Side-chain swaps in an antibody Fv against an HPr domain-containing protein

The surface covered by this antibody was a mostly helical face of an HPr domain-containing protein from Eubacteriales, where a leucine-rich patch lay beside a run of charged side chains.

Target sequence: MSEVKVMFNTLEDIRKYLRALDSFNGDLDLQYESQIVDGKSLLGILSLGIGKLLNLKLHYGNPDELMEKIGFCCCR

Starting Fv: VH: QVQLVQSGAEVKKPGASVKVSCKAFGYTFTDYLMHWVRQAPGQGLEWVGWIFPKNGFTKYAQKFQGRVTMTRDTSISTAYMELSRLRSDDTAVYYCARGIETEDGTYYDVWGQGTMVTVSS VL: DIQMTQSPSSVSASVGDRVTIACRASQDIYNYLNWYQQRPGKAPQLLIYAASRLQSGVPSRFSGSGSGTDFTLTINSLQPEDFATYYCQQGDTFPYTFGGGTKLEIK

A model of the two together, with the target as the first chain:
Amino acid sequence: MSEVKVMFNTLEDIRKYLRALDSFNGDLDLQYESQIVDGKSLLGILSLGIGKLLNLKLHYGNPDELMEKIGFCCCR
Amino acid sequence: QVQLVQSGAEVKKPGASVKVSCKAFGYTFTDYLMHWVRQAPGQGLEWVGWIFPKNGFTKYAQKFQGRVTMTRDTSISTAYMELSRLRSDDTAVYYCARGIETEDGTYYDVWGQGTMVTVSS
Amino acid sequence: DIQMTQSPSSVSASVGDRVTIACRASQDIYNYLNWYQQRPGKAPQLLIYAASRLQSGVPSRFSGSGSGTDFTLTINSLQPEDFATYYCQQGDTFPYTFGGGTKLEIK
Repeated sequence: MSEVKVMFNTLEDIRKYLRALDSFNGDLDLQYESQIVDGKSLLGILSLGIGKLLNLKLHYGNPDELMEKIGFCCCR
Repeated sequence: QVQLVQSGAEVKKPGASVKVSCKAFGYTFTDYLMHWVRQAPGQGLEWVGWIFPKNGFTKYAQKFQGRVTMTRDTSISTAYMELSRLRSDDTAVYYCARGIETEDGTYYDVWGQGTMVTVSS
Repeated sequence: DIQMTQSPSSVSASVGDRVTIACRASQDIYNYLNWYQQRPGKAPQLLIYAASRLQSGVPSRFSGSGSGTDFTLTINSLQPEDFATYYCQQGDTFPYTFGGGTKLEIK
């Protein structure tokens, strides 16, 4: 299981992220504090909040492919 | 089924504030953004902003930043828009609309009936 | 902000005609273009979303096409209830801007 820090500054950043993941074969979650949502759910991600530092947890899938697709929203 | 019902028409003087309500029926109020859109008489449509009822997060159009406040009361499935320091060019019908935000973009599938706000000296 | 330019601003047509309305965005909005119908004194109603997807309950004589910056709404075989104002709206990014509208009048 790989973990990556991500942040979305706008609803539009979330949409871009989801579009980048359209072809990604993997299972991932997003977490903020105790809240965990499906990492491919726009409404779920929006419920965690905009401008929050989120933990992306990759349960299945190629981490190098993931980083290539979503590097634009990764932090540190 | 899915319906948005807004508060009644308002007549205000310049410098006053107005608060318009929008009550949601037939769906889970906290699961969708609520947008506000206005239309001056004989004119087109102008986006004001949105609120996410689940957490109260808002986004406003720049021209309204500092004058508009959007709130909600989830216990009665009601969204509010308050516009302050009114001027005559704020005269418009104010609509609430349920937002659909997916990978297919943002669109408004259900609209309230509109609330006429008239600002006159 | 994304400017939405709609043309024509008005059109006169007869029942049975085919009408085409154009909408241009000032930048690429992918397929995030929506069309609304507004009858006099009423709220707008969604016709088409994602450029070409017909909203449930909307007659099949309405169709949308385009992507990127250039979009078209087509009404085949115009009916009396279609006389209204039509707005395009970009759903890509805030502020979610609308076109100036096209008023469709009976000839």

Positions are numbered sequentially along each chain, not by an antibody convention. At the start, VH lay against the target's L11, L46, S47 and I50, while CDR-H3 and VL between them met its charged E12, R15, R19 and D22. All structures and binding effects described here were computed, not measured. Each candidate was built on and compared with the best design so far, called the baseline.

1. The first candidate carried two VH swaps, F to N at position 52 and E to Y at position 103. In CDR-H2, F52 had rested on the target's L46 and S47, and in CDR-H3, E103 had sat near the like-charged target D22. The variant was predicted to lose a great deal of affinity and was dropped. It could not be placed reliably on the target, so its contacts were unknown, and neither swap could be blamed alone.

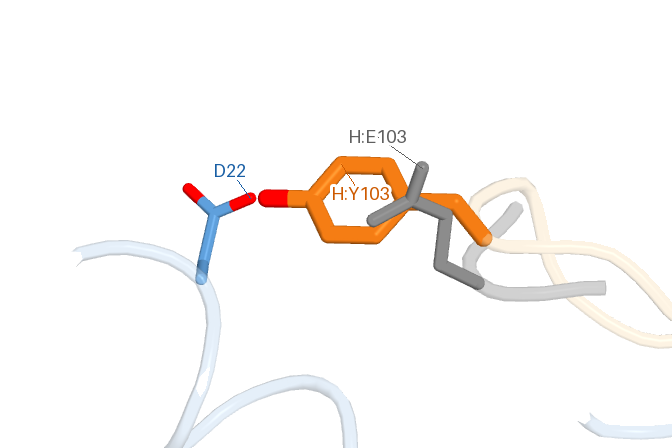
VH E to Y at position 103, laid onto the earlier pose near target D22, with the old side chain gray, the new one orange and the target residue blue. Dashes in these pictures mark polar contacts in a single prediction; the description keeps to bonds found in a majority of the models.

2. A single VH swap, E to L at position 103, replaced the acid beside target D22. Interaction was predicted to be favoured, and this candidate became the baseline. L103 packed against target L18 and made a backbone hydrogen bond to target R19. The gain probably came from trading charge repulsion for a nonpolar contact.

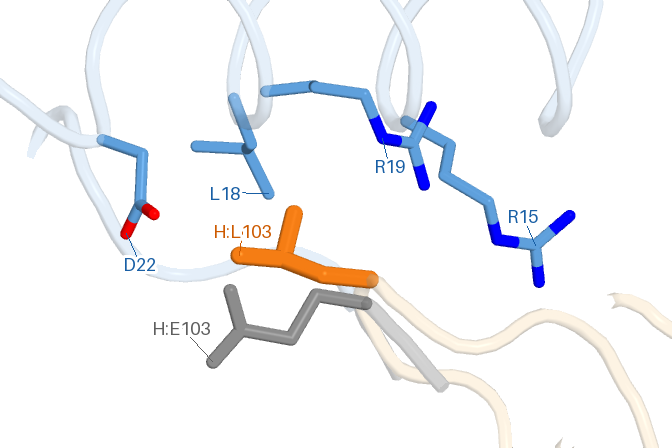
VH E to L at position 103, with target R15, L18, R19 and D22.

3. VL received N to K at position 31 and F to A at position 94. N31, in CDR-L1, had made no lasting contact, while F94, in CDR-L3, had leaned on target E12 and held it through a backbone hydrogen bond. Modelled binding appeared enhanced, and both swaps were carried forward. A94 kept the bond without the packing, and K31 still had no steady partner. VH L103 gained contact with target D22, while VL Y32 let go of target R19. These changes did not clearly explain the gain or show which swap produced it.

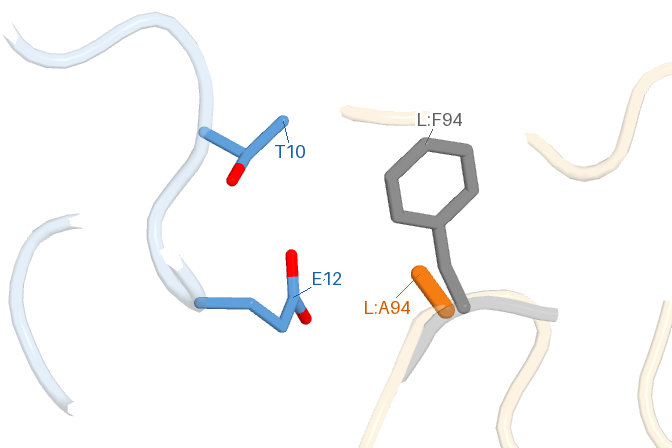
VL F to A at position 94, with target T10 and E12.

4. This candidate paired N to I at position 55 of VH with G to V at position 91 of VL. N55 had only grazed target L46 and S47, as G91 had target R15. The variant was expected to keep about the same affinity, so the baseline stood. I55 settled against S47, while V91 remained marginal. Among other shifts, VH E101 left target L11 and formed a salt bridge with target R15, which lost its bond to VL D92. Gains and losses may have cancelled.

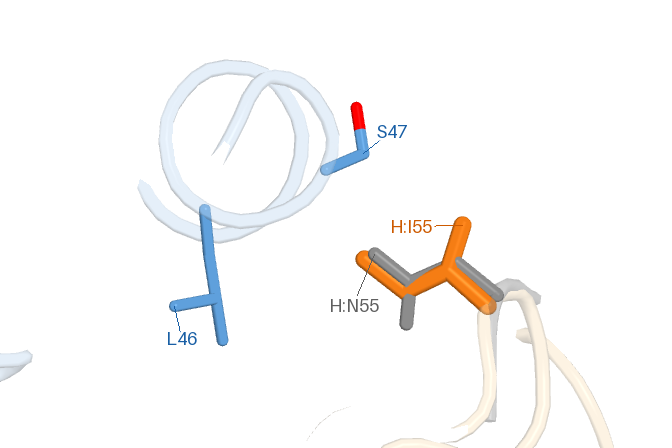
VH N to I at position 55, with target L46 and S47.

5. Next came F to L at position 57 of VH, where the CDR-H2 ring had lain on target L46 and I50. The computed interaction was favoured, and the swap joined the baseline. L57 kept both contacts, and nearby VH N55 gained a hydrogen bond to the backbone of L46. The smaller side chain may have let the loop settle while still covering the nonpolar patch.

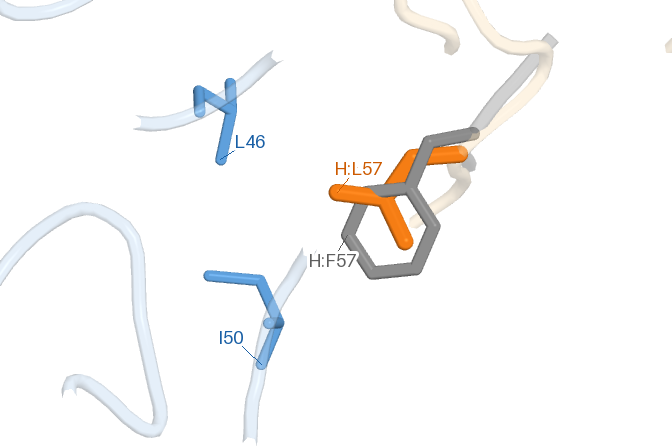
VH F to L at position 57, with target L46 and I50.

6. Two swaps fell in CDR-H3 of VH, E to Y at position 101 and L to I at position 103. E101 had touched target L11, and L103 had spanned target L18, R19 and D22. Predicted binding appeared diminished, and the pair was discarded. Y101 hydrogen-bonded to the L11 backbone and packed against target L11, R15, L42 and L46, but I103 retained only R19. VH L33 lost target L43, VH W50 lost L46, and VL A94 lost its bond to target E12. The tyrosine may have crowded its neighbours, or isoleucine's earlier branching may have fitted poorly.

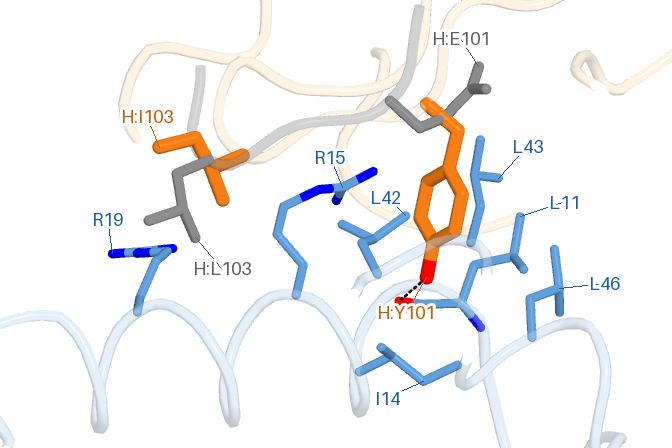
VH E to Y at position 101 and L to I at position 103, with target L11, I14, R15, R19, L42, L43 and L46.

7. The same small swap was made twice, T to S at position 102 of VH and at position 93 of VL. T102 had made a backbone hydrogen bond to target R15, and T93 had rested against target E12. The variant was predicted to roughly match the baseline's affinity and was not adopted. Both serines preserved those contacts, and VH E101 also reached target L42. The threonine methyl groups seemed to contribute little.

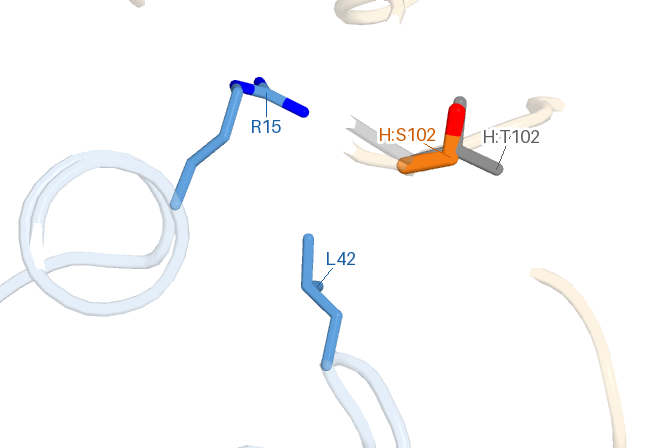
VH T to S at position 102, with target R15 and L42.

8. In CDR-L1 of VL, Y to R at position 30 replaced a ring that had lain against target R19. The modelled interaction was essentially unaffected, and the baseline stayed. R30 still touched R19 but brought like charges together. VL Y32 regained a hydrogen bond to R19, perhaps offsetting both that repulsion and the loss of VH contacts with target L11 and D22.

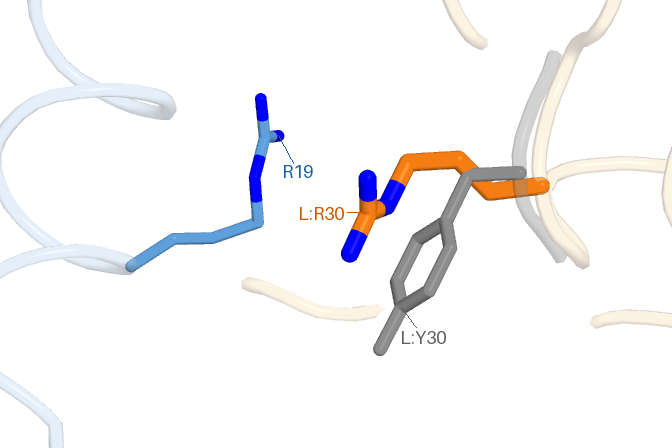
VL Y to R at position 30, with target R19.

9. Here T to S at position 102 of VH was combined with Y to D at position 32 of VL. Both old residues had met target R15, T102 by a backbone hydrogen bond and Y32 by packing. Computed binding appeared about unchanged, and neither swap was kept. S102 held its bond, while VL D32 and D92 formed salt bridges with target R19. Exposed charge pairs must compete with water, so these may only have made up for the packing lost at target R15 and L11.

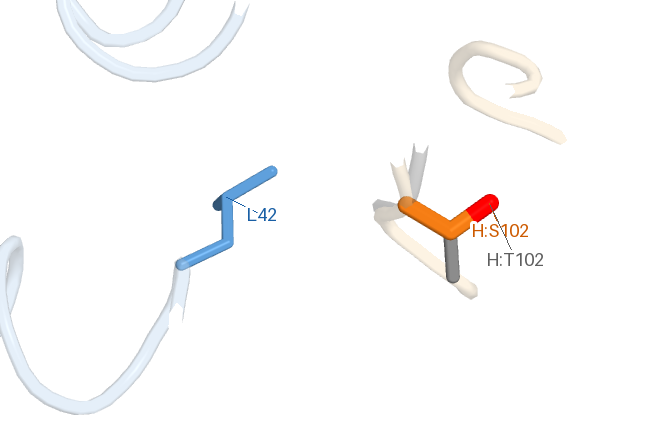
VH T to S at position 102, with target L42.

10. The swap F to S at position 52 of VH exchanged the ring covering target L43, L46 and S47 for a small polar group. The variant was predicted to lose much of its affinity and was rejected. S52 found no lasting partner, and the Fv shifted. VH W50 left target L11 and L46 for T10, VH L57 met target N9, and VH L33 lost L43. The ring had probably anchored the antibody on the leucine patch.

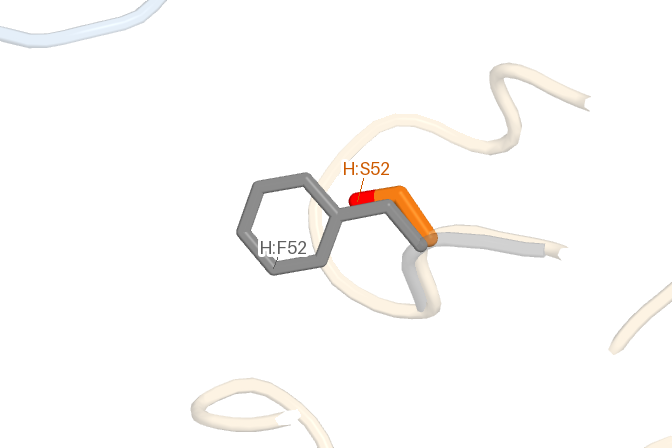
VH F to S at position 52, with the old binder laid onto the new pose and no target residue near enough to draw.

11. Also in CDR-H2 of VH, W to M at position 50 replaced an indole that had bridged target L11 and L46. Interaction was predicted to be disfavoured, so the tryptophan stayed. M50 made no stable contact, VH L33 slid from target L43 to L46, and VH L103 lost target D22. Although nonpolar, methionine probably lacked the broad, rigid face needed to span the leucines.

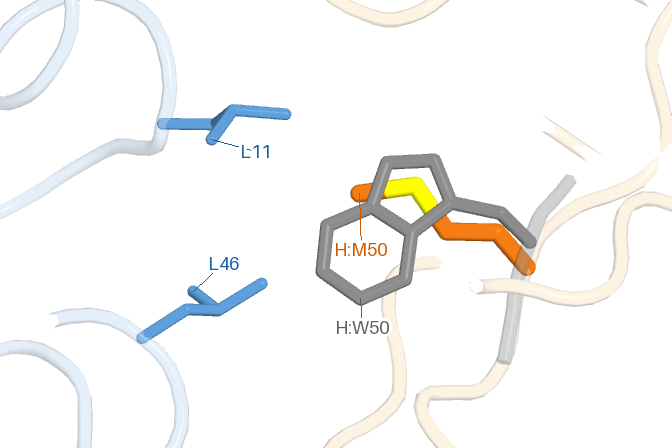
VH W to M at position 50, with target L11 and L46.

12. With F to Q at position 52 of VH, a flexible amide took the place of the ring on target L43, L46 and S47. Modelled binding appeared greatly diminished, and the baseline was retained. The Fv moved, with Q52 hydrogen-bonding to the backbone of target N9. VH L33 and W50 lost their leucine contacts, and VH E101 approached the like-charged target E12. A polar bond elsewhere apparently could not replace the ring's nonpolar cover.

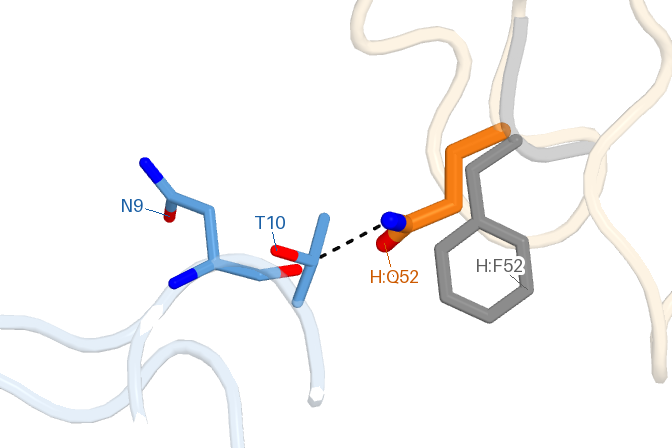
VH F to Q at position 52, with the old binder laid onto the new pose beside target N9 and T10.

13. The swap L to F at position 103 of VH enlarged the side chain lying across target L18, R19 and D22. The variant was expected to lose affinity and was set aside. F103 touched R19 and D22 but no longer packed against L18, suggesting that leucine's shape reached this nonpolar spot better than a flat ring did.

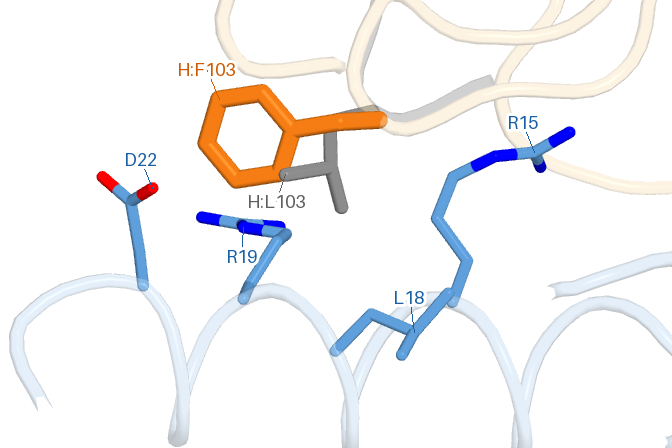
VH L to F at position 103, with target R15, L18, R19 and D22.

14. This candidate restored two starting residues through L to E at position 103 of VH and A to F at position 94 of VL. L103 had covered target L18, R19 and D22, and A94 had made a backbone hydrogen bond to target E12. The computed interaction was disfavoured, and the baseline held. E103 merely brushed target R15, whereas F94 kept the bond and added packing on E12. Losing the leucine was the likelier cause, given its isolated effect in candidate 2.

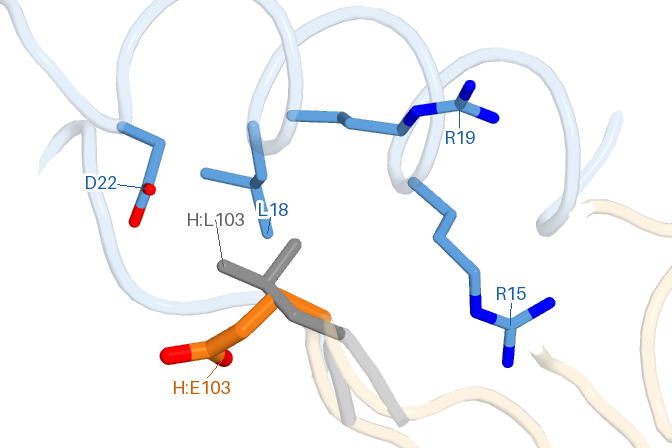
VH L to E at position 103, with target R15, L18, R19 and D22.

15. On its own, Y to D at position 32 of VL replaced the ring resting on target R15. Predicted binding appeared largely unaffected, and the swap was not taken up. As in candidate 9, target R19 gained salt bridges with VL D32 and D92 and a backbone hydrogen bond with VH L103, while VH E101 lost target L11. Trading packing for polar contacts again seemed to come out even.

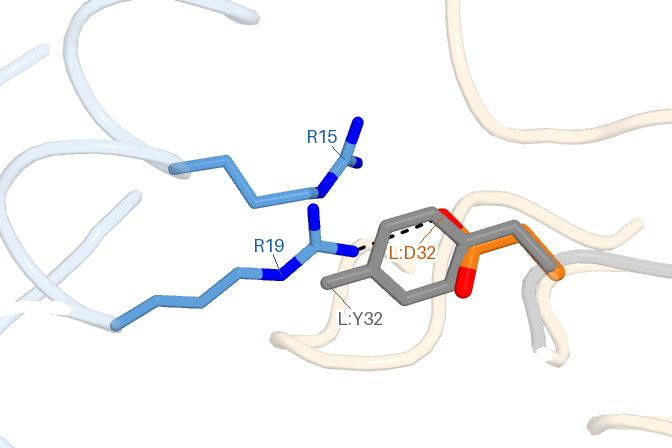
VL Y to D at position 32, with target R15 and R19.

The best design was candidate 5, which had a confidently modelled interface and was predicted to bind far better than the start. Its VH carried F to L at position 57 and E to L at position 103, and its VL carried N to K at position 31 and F to A at position 94.

Final Fv: VH: QVQLVQSGAEVKKPGASVKVSCKAFGYTFTDYLMHWVRQAPGQGLEWVGWIFPKNGLTKYAQKFQGRVTMTRDTSISTAYMELSRLRSDDTAVYYCARGIETLDGTYYDVWGQGTMVTVSS VL: DIQMTQSPSSVSASVGDRVTIACRASQDIYKYLNWYQQRPGKAPQLLIYAASRLQSGVPSRFSGSGSGTDFTLTINSLQPEDFATYYCQQGDTAPYTFGGGTKLEIK

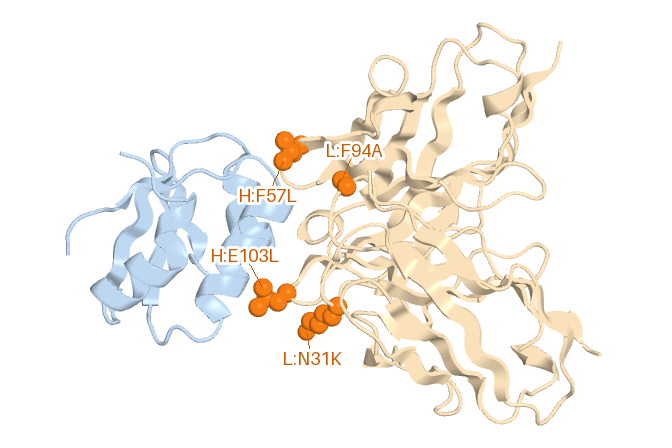
The final complex, with the target pale blue, the binder pale orange and the side chains that differ from the start as orange spheres.

Against this target, the predictions favoured aromatic cover of the leucine patch, with VH F52 over target L43, L46 and S47 and VH W50 across target L11 and L46. They preferred leucine to phenylalanine both at VH 57, beside target I50, and at VH 103, where it reached target L18. On the charged side, the favoured design held target R15 by hydrogen bonds from VH T102, VH T106 and VL D92, and target E12 by bonds from VL A94 and Y96. Small side chains sufficed at VH 102 and VL 94, and extra salt bridges to target R19 brought no clear predicted benefit. The predictions argued against methionine at VH 50, an acid at VH 103 beside target D22 and, most strongly, a polar replacement for the ring at VH 52.